Designing an antibody against a Bacillota NADH dehydrogenase

Target, NADH dehydrogenase from Bacillota: MVITVCVGSSCHLKGSYDVINELKKFIKDYNLEDRVELKADFCMGNCLRAVSVKIDDGKCLSIKPNNVEKFFREYVLGNLQ

Starting antibody Fv, with heavy chain (HC) and light chain (LC) each numbered sequentially: VH: EVKLVESEGGLVQPGSSMKFSCTASGFTEKIGKEAWVRQVPGKGLEWVANIRIKGGSTDYLDSLKSRFIISRDNAKNILYLQMSSLKSEDTATYYCARSEKKNAFAYWGQGTTLTVSS VL: DIVMTQSQKFMSTSVGDRVSVTCKASQNVYKFLAWYQQKPGQSPKALIYSASNRFSGVPDRFTGSGSGTDFTLTINNVQSEDLAYFCQQSLFIPMTFGGGTKLEIK

Here is the predicted structure of the unmutated complex.
Amino acid sequence: MVITVCVGSSCHLKGSYDVINELKKFIKDYNLEDRVELKADFCMGNCLRAVSVKIDDGKCLSIKPNNVEKFFREYVLGNLQ
Amino acid sequence: EVKLVESEGGLVQPGSSMKFSCTASGFTEKIGKEAWVRQVPGKGLEWVANIRIKGGSTDYLDSLKSRFIISRDNAKNILYLQMSSLKSEDTATYYCARSEKKNAFAYWGQGTTLTVSS
Amino acid sequence: DIVMTQSQKFMSTSVGDRVSVTCKASQNVYKFLAWYQQKPGQSPKALIYSASNRFSGVPDRFTGSGSGTDFTLTINNVQSEDLAYFCQQSLFIPMTFGGGTKLEIK
Repeated sequence: MVITVCVGSSCHLKGSYDVINELKKFIKDYNLEDRVELKADFCMGNCLRAVSVKIDDGKCLSIKPNNVEKFFREYVLGNLQ
Repeated sequence: EVKLVESEGGLVQPGSSMKFSCTASGFTEKIGKEAWVRQVPGKGLEWVANIRIKGGSTDYLDSLKSRFIISRDNAKNILYLQMSSLKSEDTATYYCARSEKKNAFAYWGQGTTLTVSS
Repeated sequence: DIVMTQSQKFMSTSVGDRVSVTCKASQNVYKFLAWYQQKPGQSPKALIYSASNRFSGVPDRFTGSGSGTDFTLTINNVQSEDLAYFCQQSLFIPMTFGGGTKLEIK
């Protein structure tokens, strides 16, 4: 599984790094370092009030830094099954 | 043909140190974990520690963290367990085990027995 | 630590029977659960990964089911060598095992 976090637009850069750091923590805490790869990329038109994230070649989701755990449980742990 | 072979076990006194090795052969995958899992006679299995083949990060059973060190020689494909300040409760059969992409230990050595007795 | 409970320590059965071995996790482990078989004097053998997927070479008489906290290994056509079964969760460190279920074959 590959999780891609968009790091475009300066208005979201602080939030994108918080999302990346939280995802790194959950990947480690849930024993998934061998199953989940985390990438950063630039996306056009993704600069809303939340951070754009996609899993593999899936659709972009919009998440806030305080919602990363809910995203992880729902979209990562639920899909690796 | 893939294979895991543990080093010879032993009988040691409390407070002693011991080092086990596990030689891996025939594996082509470079991702996953190698681990030590122990079994006290007549009891269940206890995961002791693991090391990730890529990057070499480790995890330990908290109660053993101060006395046990897992390491790996990647050039020789040898997994190690250094055990110090051994206690009678460390008496067990020690298995080396390997997981790859499935988060389950698909490969096991034959086991090696440590006896810690006065 | 996640406690894995196999409430049936021993089960009496006969060759050819169908048995179900249960495993309960103290919290949600999703499908990050494996089943192992162990015969006397042998190392464990992996049967099931991700709650329901058989490893290559494992007979289809072994079926894993469940998710979350409640898991079952169903063994059809019990053989005379089917002796002990252990569950293990792999989501949380330490990766804990169940206490095991031993089949007593008459």

All structures and outcomes here come from a structure prediction model, and none has been tested by experiment.

1. What happens with HC R52D in CDR-H2 and LC Y30Q in CDR-L1? The variant is predicted to bind far more weakly than the starting design, and the model cannot place it reliably. HC R52 forms a salt bridge with target E33 and a hydrogen bond with target N31, while LC Y30 rests against target L77. Aspartate would put a negative charge beside a glutamate, and glutamine offers the leucine less nonpolar surface. Either could contribute, and neither is kept.

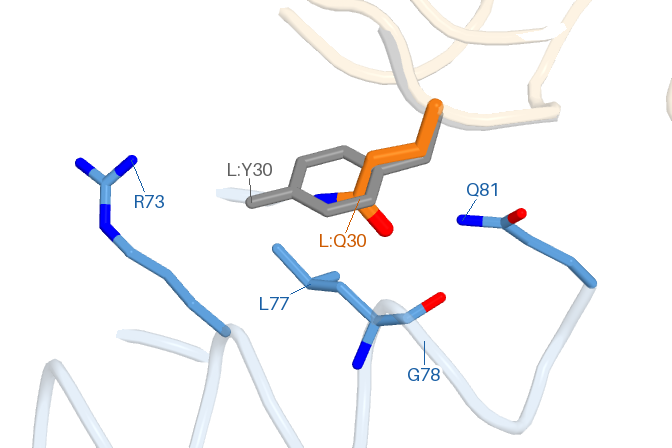
LC Y30Q laid onto the earlier pose near target R73, L77 and Q81, with the old side chain in gray, the new one in orange and target residues in blue. Throughout, dashed lines are the polar contacts of just the one model drawn; the text follows the consensus of the predictions, so the two can differ.

2. How does the starting design respond to HC I53S in CDR-H2 and LC A51G in CDR-L2? These mutations are predicted to impair binding and are dropped. Neither position touches the target consistently, before or after. Yet hydrogen bonds disappear from HC R52 to target N31 and from the HC K101 backbone to target R35. Smaller side chains may support the loops less well, though the contacts do not show a cause.

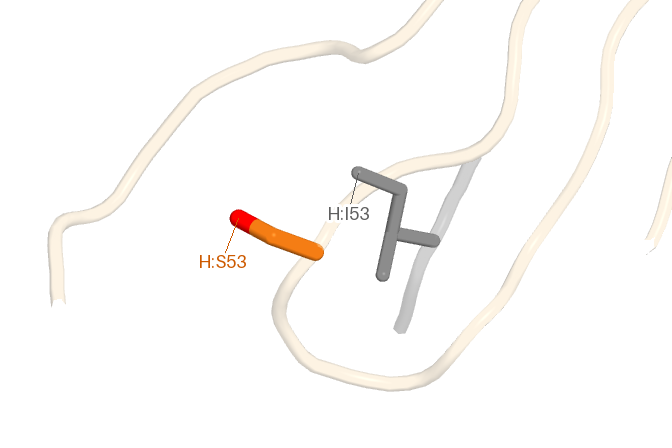
HC I53S, with no target residue close enough to be drawn.

3. What about HC G32S in CDR-H1 with LC Y30I? By the model, this variant is less likely to bind than the starting design, and its position is uncertain. HC G32 only grazes target D34, and serine adds a short polar side chain there. Isoleucine keeps LC position 30 hydrophobic but lacks the broad ring that meets target L77, so hydrophobicity alone may not suffice.

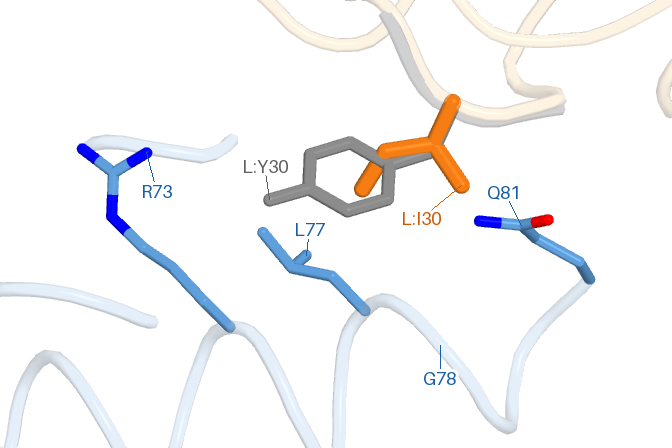
LC Y30I laid onto the earlier pose near target R73, L77 and Q81.

4. Can CDR-L3 take LC S90Q and LC L91P? The pair is predicted to destabilize the complex severely, leaving no dependable pose. In the starting design, the LC S90 backbone hydrogen-bonds to target N31, and LC L91 lies against target Y30. Proline restricts the backbone and has less reach than leucine, so it might disturb both contacts. The glutamine's share is unknown.

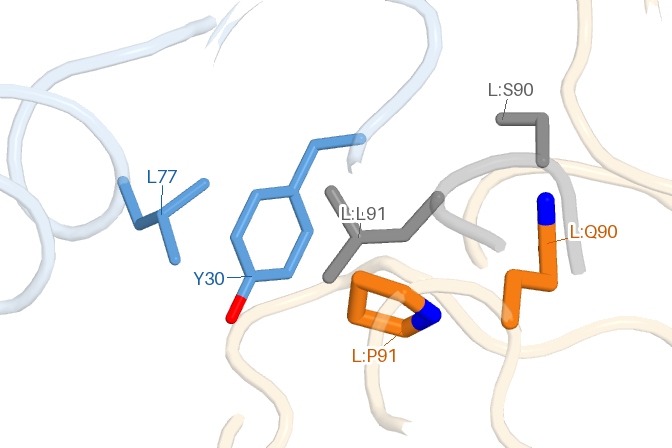
LC L91P and LC S90Q beside target Y30 and L77.

5. What if the light chain loses one ring and gains another, through LC Y30I and LC L91Y? The result is far inferior to the starting design by the score, with no settled placement. The ring against target L77 is gone again, and a bulkier tyrosine replaces the leucine against target Y30. Aromatic rings can pair well, but only where space and angle allow, and this spot may be too tight.

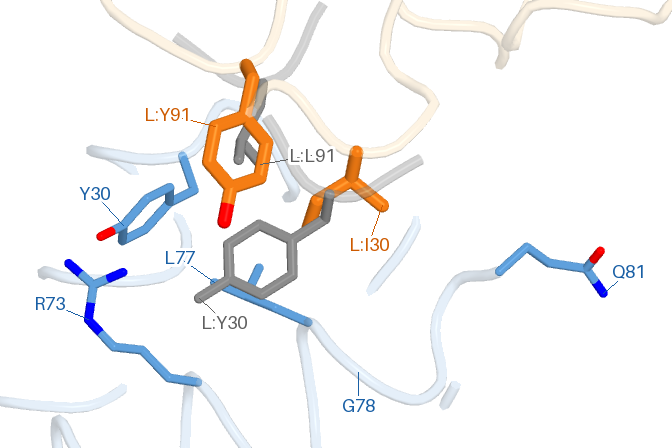
LC L91Y and LC Y30I near target Y30, R73, L77 and Q81.

6. How do LC K31L in CDR-L1 and LC I93G in CDR-L3 fare? Together they are predicted to weaken binding, and the model is unsure where the antibody sits. LC K31 has no lasting target contact in the starting design, whereas LC I93 leans on target N31. Glycine removes that side chain and makes the loop more flexible, a plausible cost, although the lysine could matter indirectly.

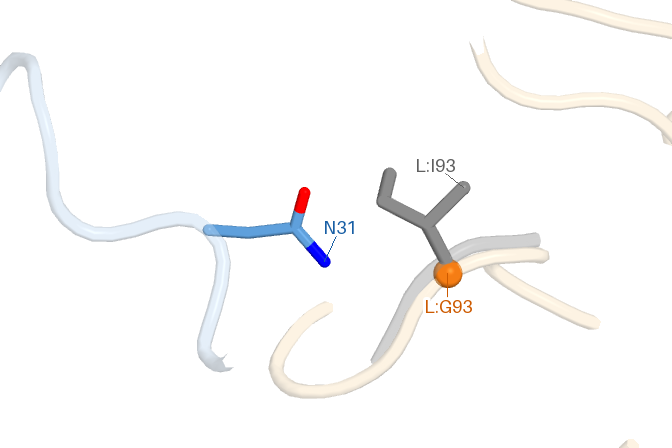
LC I93G beside target N31.

7. What comes of pairing LC L91P with LC F92W in CDR-L3? The model rates the variant much less likely to bind than the starting design and finds no trustworthy arrangement. Both original side chains press against target Y30. Proline constrains the loop while tryptophan demands more room, so together they may spoil the fit around that tyrosine.

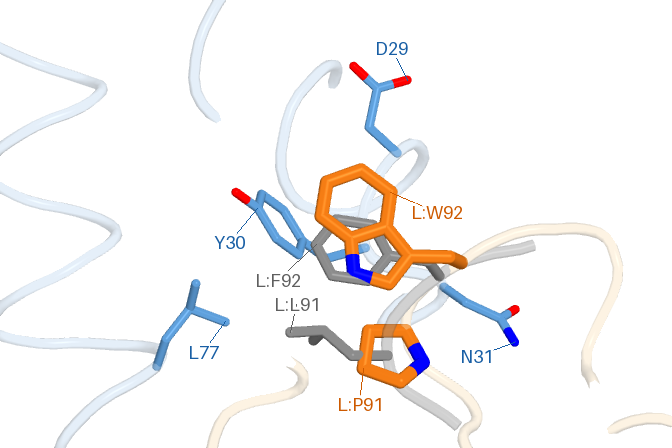
LC L91P and LC F92W near target D29, Y30, N31 and L77.

8. And if two rings give way to smaller side chains, with LC Y30Q and LC F92L? Binding is predicted to be greatly impaired, and the pose is unresolved. The starting design uses these rings to cover target L77 and Y30, respectively. Glutamine and leucine lack their flat faces and probably bury less of this nonpolar patch.

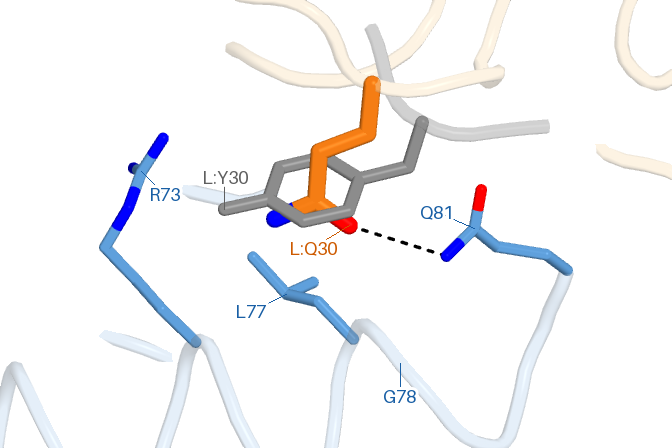
LC Y30Q near target R73, L77 and Q81.

9. What do HC R52S and the CDR-H3 mutation HC N103W do? They are predicted to destabilize the complex relative to the starting design, with no convincing pose. Serine is short and uncharged, so it cannot reproduce the arginine's salt bridge with target E33. HC N103 lies against target R35, and although tryptophan can stack on arginine, any such benefit is not apparent in this pairing.

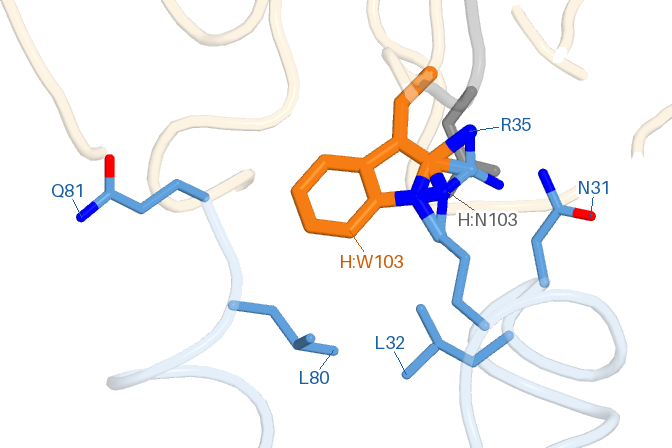
HC N103W near target N31, R35, L80 and Q81.

10. How does a pair of tyrosines, LC L91Y and LC F92Y, suit CDR-L3? This variant is predicted to bind much more weakly than the starting design, and its placement is again doubtful. Both positions originally contact target Y30. One mutation adds a whole ring and the other only a hydroxyl, so crowding or an unpaired buried polar group could be responsible.

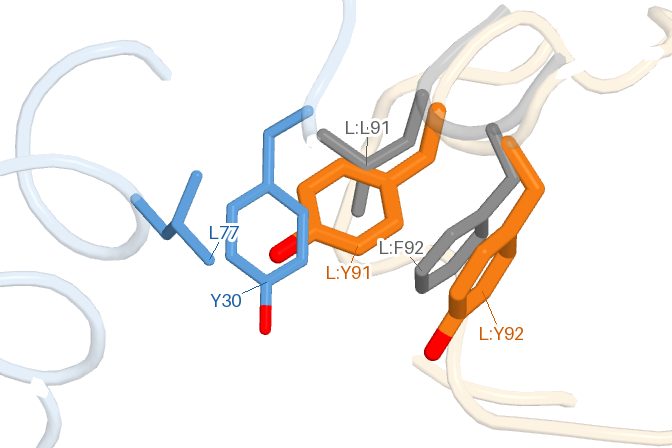
LC L91Y and LC F92Y laid onto the earlier pose near target Y30 and L77.

11. What follows from HC G32N with LC L91I? By the score the variant is inferior, and it cannot be positioned with confidence, so the starting design remains the best design so far. Asparagine adds a neutral amide where glycine brushes target D34. Isoleucine matches leucine in size but branches nearer the backbone, which may alter the fit against target Y30. Every replacement of LC L91 has lost ground, though always alongside another mutation.

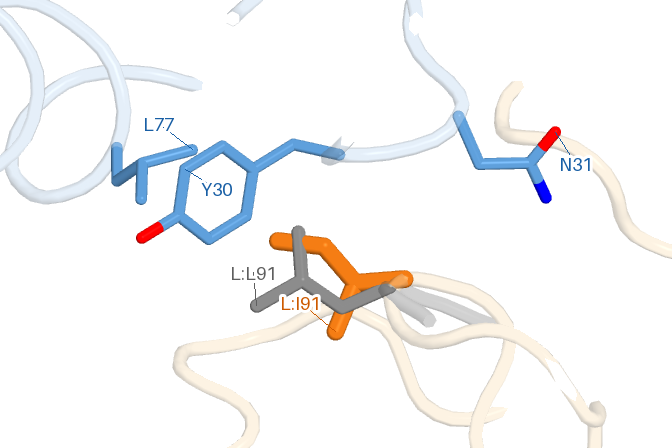
LC L91I near target Y30, N31 and L77.

12. What is the effect of HC K33R in CDR-H1 with LC S90L in CDR-L3? The variant is predicted to bind more tightly and becomes the best design so far. Like the lysine, HC R33 forms a salt bridge with target D34 and a hydrogen bond with target N31, but it also bonds to the backbone of N31. Arginine's broad, donor-rich tip probably suits these neighboring acceptors. LC L90 only skims target N31, without the serine's backbone hydrogen bond. Elsewhere, HC R52 now touches target D34, and HC N103 trades packing against target R35 for hydrogen bonds to R35 and the target Q81 backbone. Both mutations carry forward, and their effects cannot be separated.

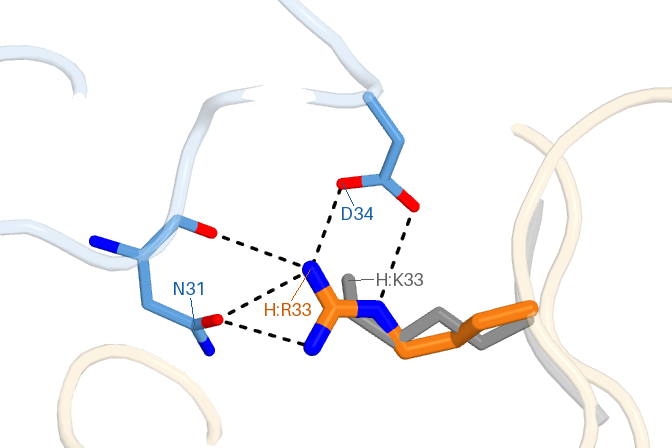
HC K33R beside target N31 and D34, with the old binder laid onto the new pose.

13. Building on variant 12, what do HC G32K and LC Y30W bring? They are predicted to stabilize the complex, making this the best design so far. Where glycine hardly reached target D34, HC K32 lies against it and hydrogen-bonds to its backbone. Length and positive charge may offer what serine and asparagine could not. The tyrosine, which by now contacts target R73 and L77, gives way to a tryptophan that also reaches target Q81, suggesting that this surface favors a large ring. LC K31 gains packing and a backbone hydrogen bond with target Q81 too. The predicted gain comes even though HC K101 and N103 lose their hydrogen bonds to the target and HC K102 approaches the like-charged target R35.

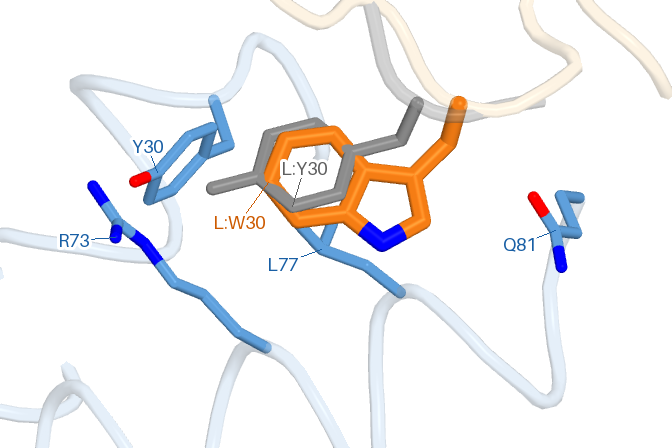
LC Y30W near target Y30, R73, L77 and Q81.

14. How does variant 13 take HC R52H and the CDR-L1 mutation LC F32P? The model considers it less likely to bind with them, so both are dropped. Histidine, shorter and mostly neutral, still touches target E33 but loses the salt bridge, the hydrogen bond to target N31 and the contact with target D34. LC F32 spans target L77, L80 and Q81, while proline reaches only L80. HC K32 also loses its hydrogen bond, and LC W30 leaves target Q81. New contacts from LC S50 to the target Q81 backbone and from LC L91 to target L32 apparently do not compensate.

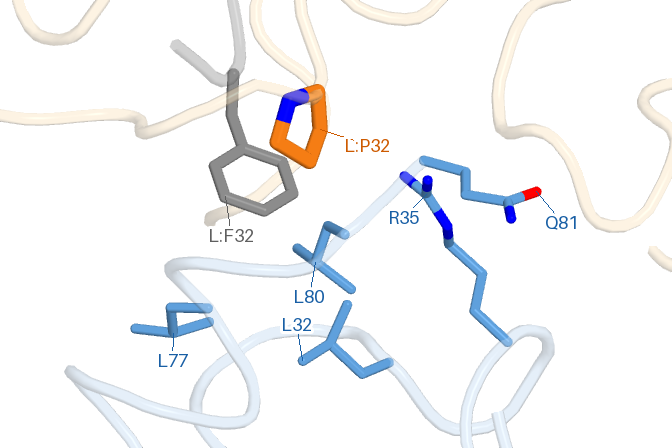
LC F32P near target L32, R35, L77, L80 and Q81.

15. What happens when variant 13 receives HC I31P in CDR-H1 and HC E100G in CDR-H3? The mutations are predicted to improve binding, and both are kept. Neither position holds a steady target contact in either form. HC K102 gains a hydrogen bond to the target L80 backbone, while HC K32 loses its bond to the target D34 backbone. The loops may settle differently, but the contacts alone do not explain the gain.

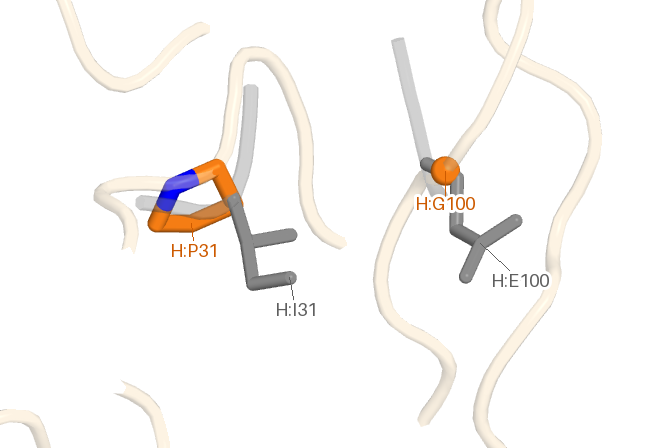
HC I31P and HC E100G, with no target residue close enough to be drawn.

Variant 15 is the best overall, with a confidently modelled interface, and is predicted to bind far more tightly than the starting design. It carries HC I31P, G32K, K33R and E100G, and LC Y30W and S90L.

Final sequence: VH: EVKLVESEGGLVQPGSSMKFSCTASGFTEKPKREAWVRQVPGKGLEWVANIRIKGGSTDYLDSLKSRFIISRDNAKNILYLQMSSLKSEDTATYYCARSGKKNAFAYWGQGTTLTVSS VL: DIVMTQSQKFMSTSVGDRVSVTCKASQNVWKFLAWYQQKPGQSPKALIYSASNRFSGVPDRFTGSGSGTDFTLTINNVQSEDLAYFCQQLLFIPMTFGGGTKLEIK

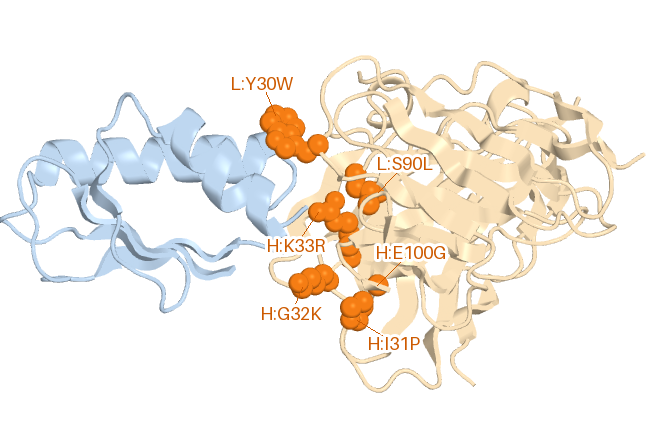
The final complex, with the target in pale blue, the binder in pale orange and side chains that differ from the start as orange spheres.

On the target's acidic loop, the predictions favor long, positively charged side chains. HC R52 pairs with target E33 and HC R33 with target D34, both hydrogen-bond to target N31, and HC K32 lies against target D34. From CDR-H3, HC N103 hydrogen-bonds to target D34, and HC K102 to the backbone of target L80 and Q81.

On the neighboring helical surface, they favor broad rings and well-fitted nonpolar side chains. LC W30 and F32 together cover target R73, L77, L80 and Q81, aided by LC K31 at Q81. LC L91 and F92 meet target Y30, while LC I93 and the backbone of LC L90 meet target N31.

The predictions argue against short or acidic replacements for HC R52, losing the rings at LC positions 30 and 32, and altering LC L91 or F92. They also suggest caution in trimming LC I93 or loop residues that make no direct contact. Because mutations always came in pairs, each preference is an inference from combinations.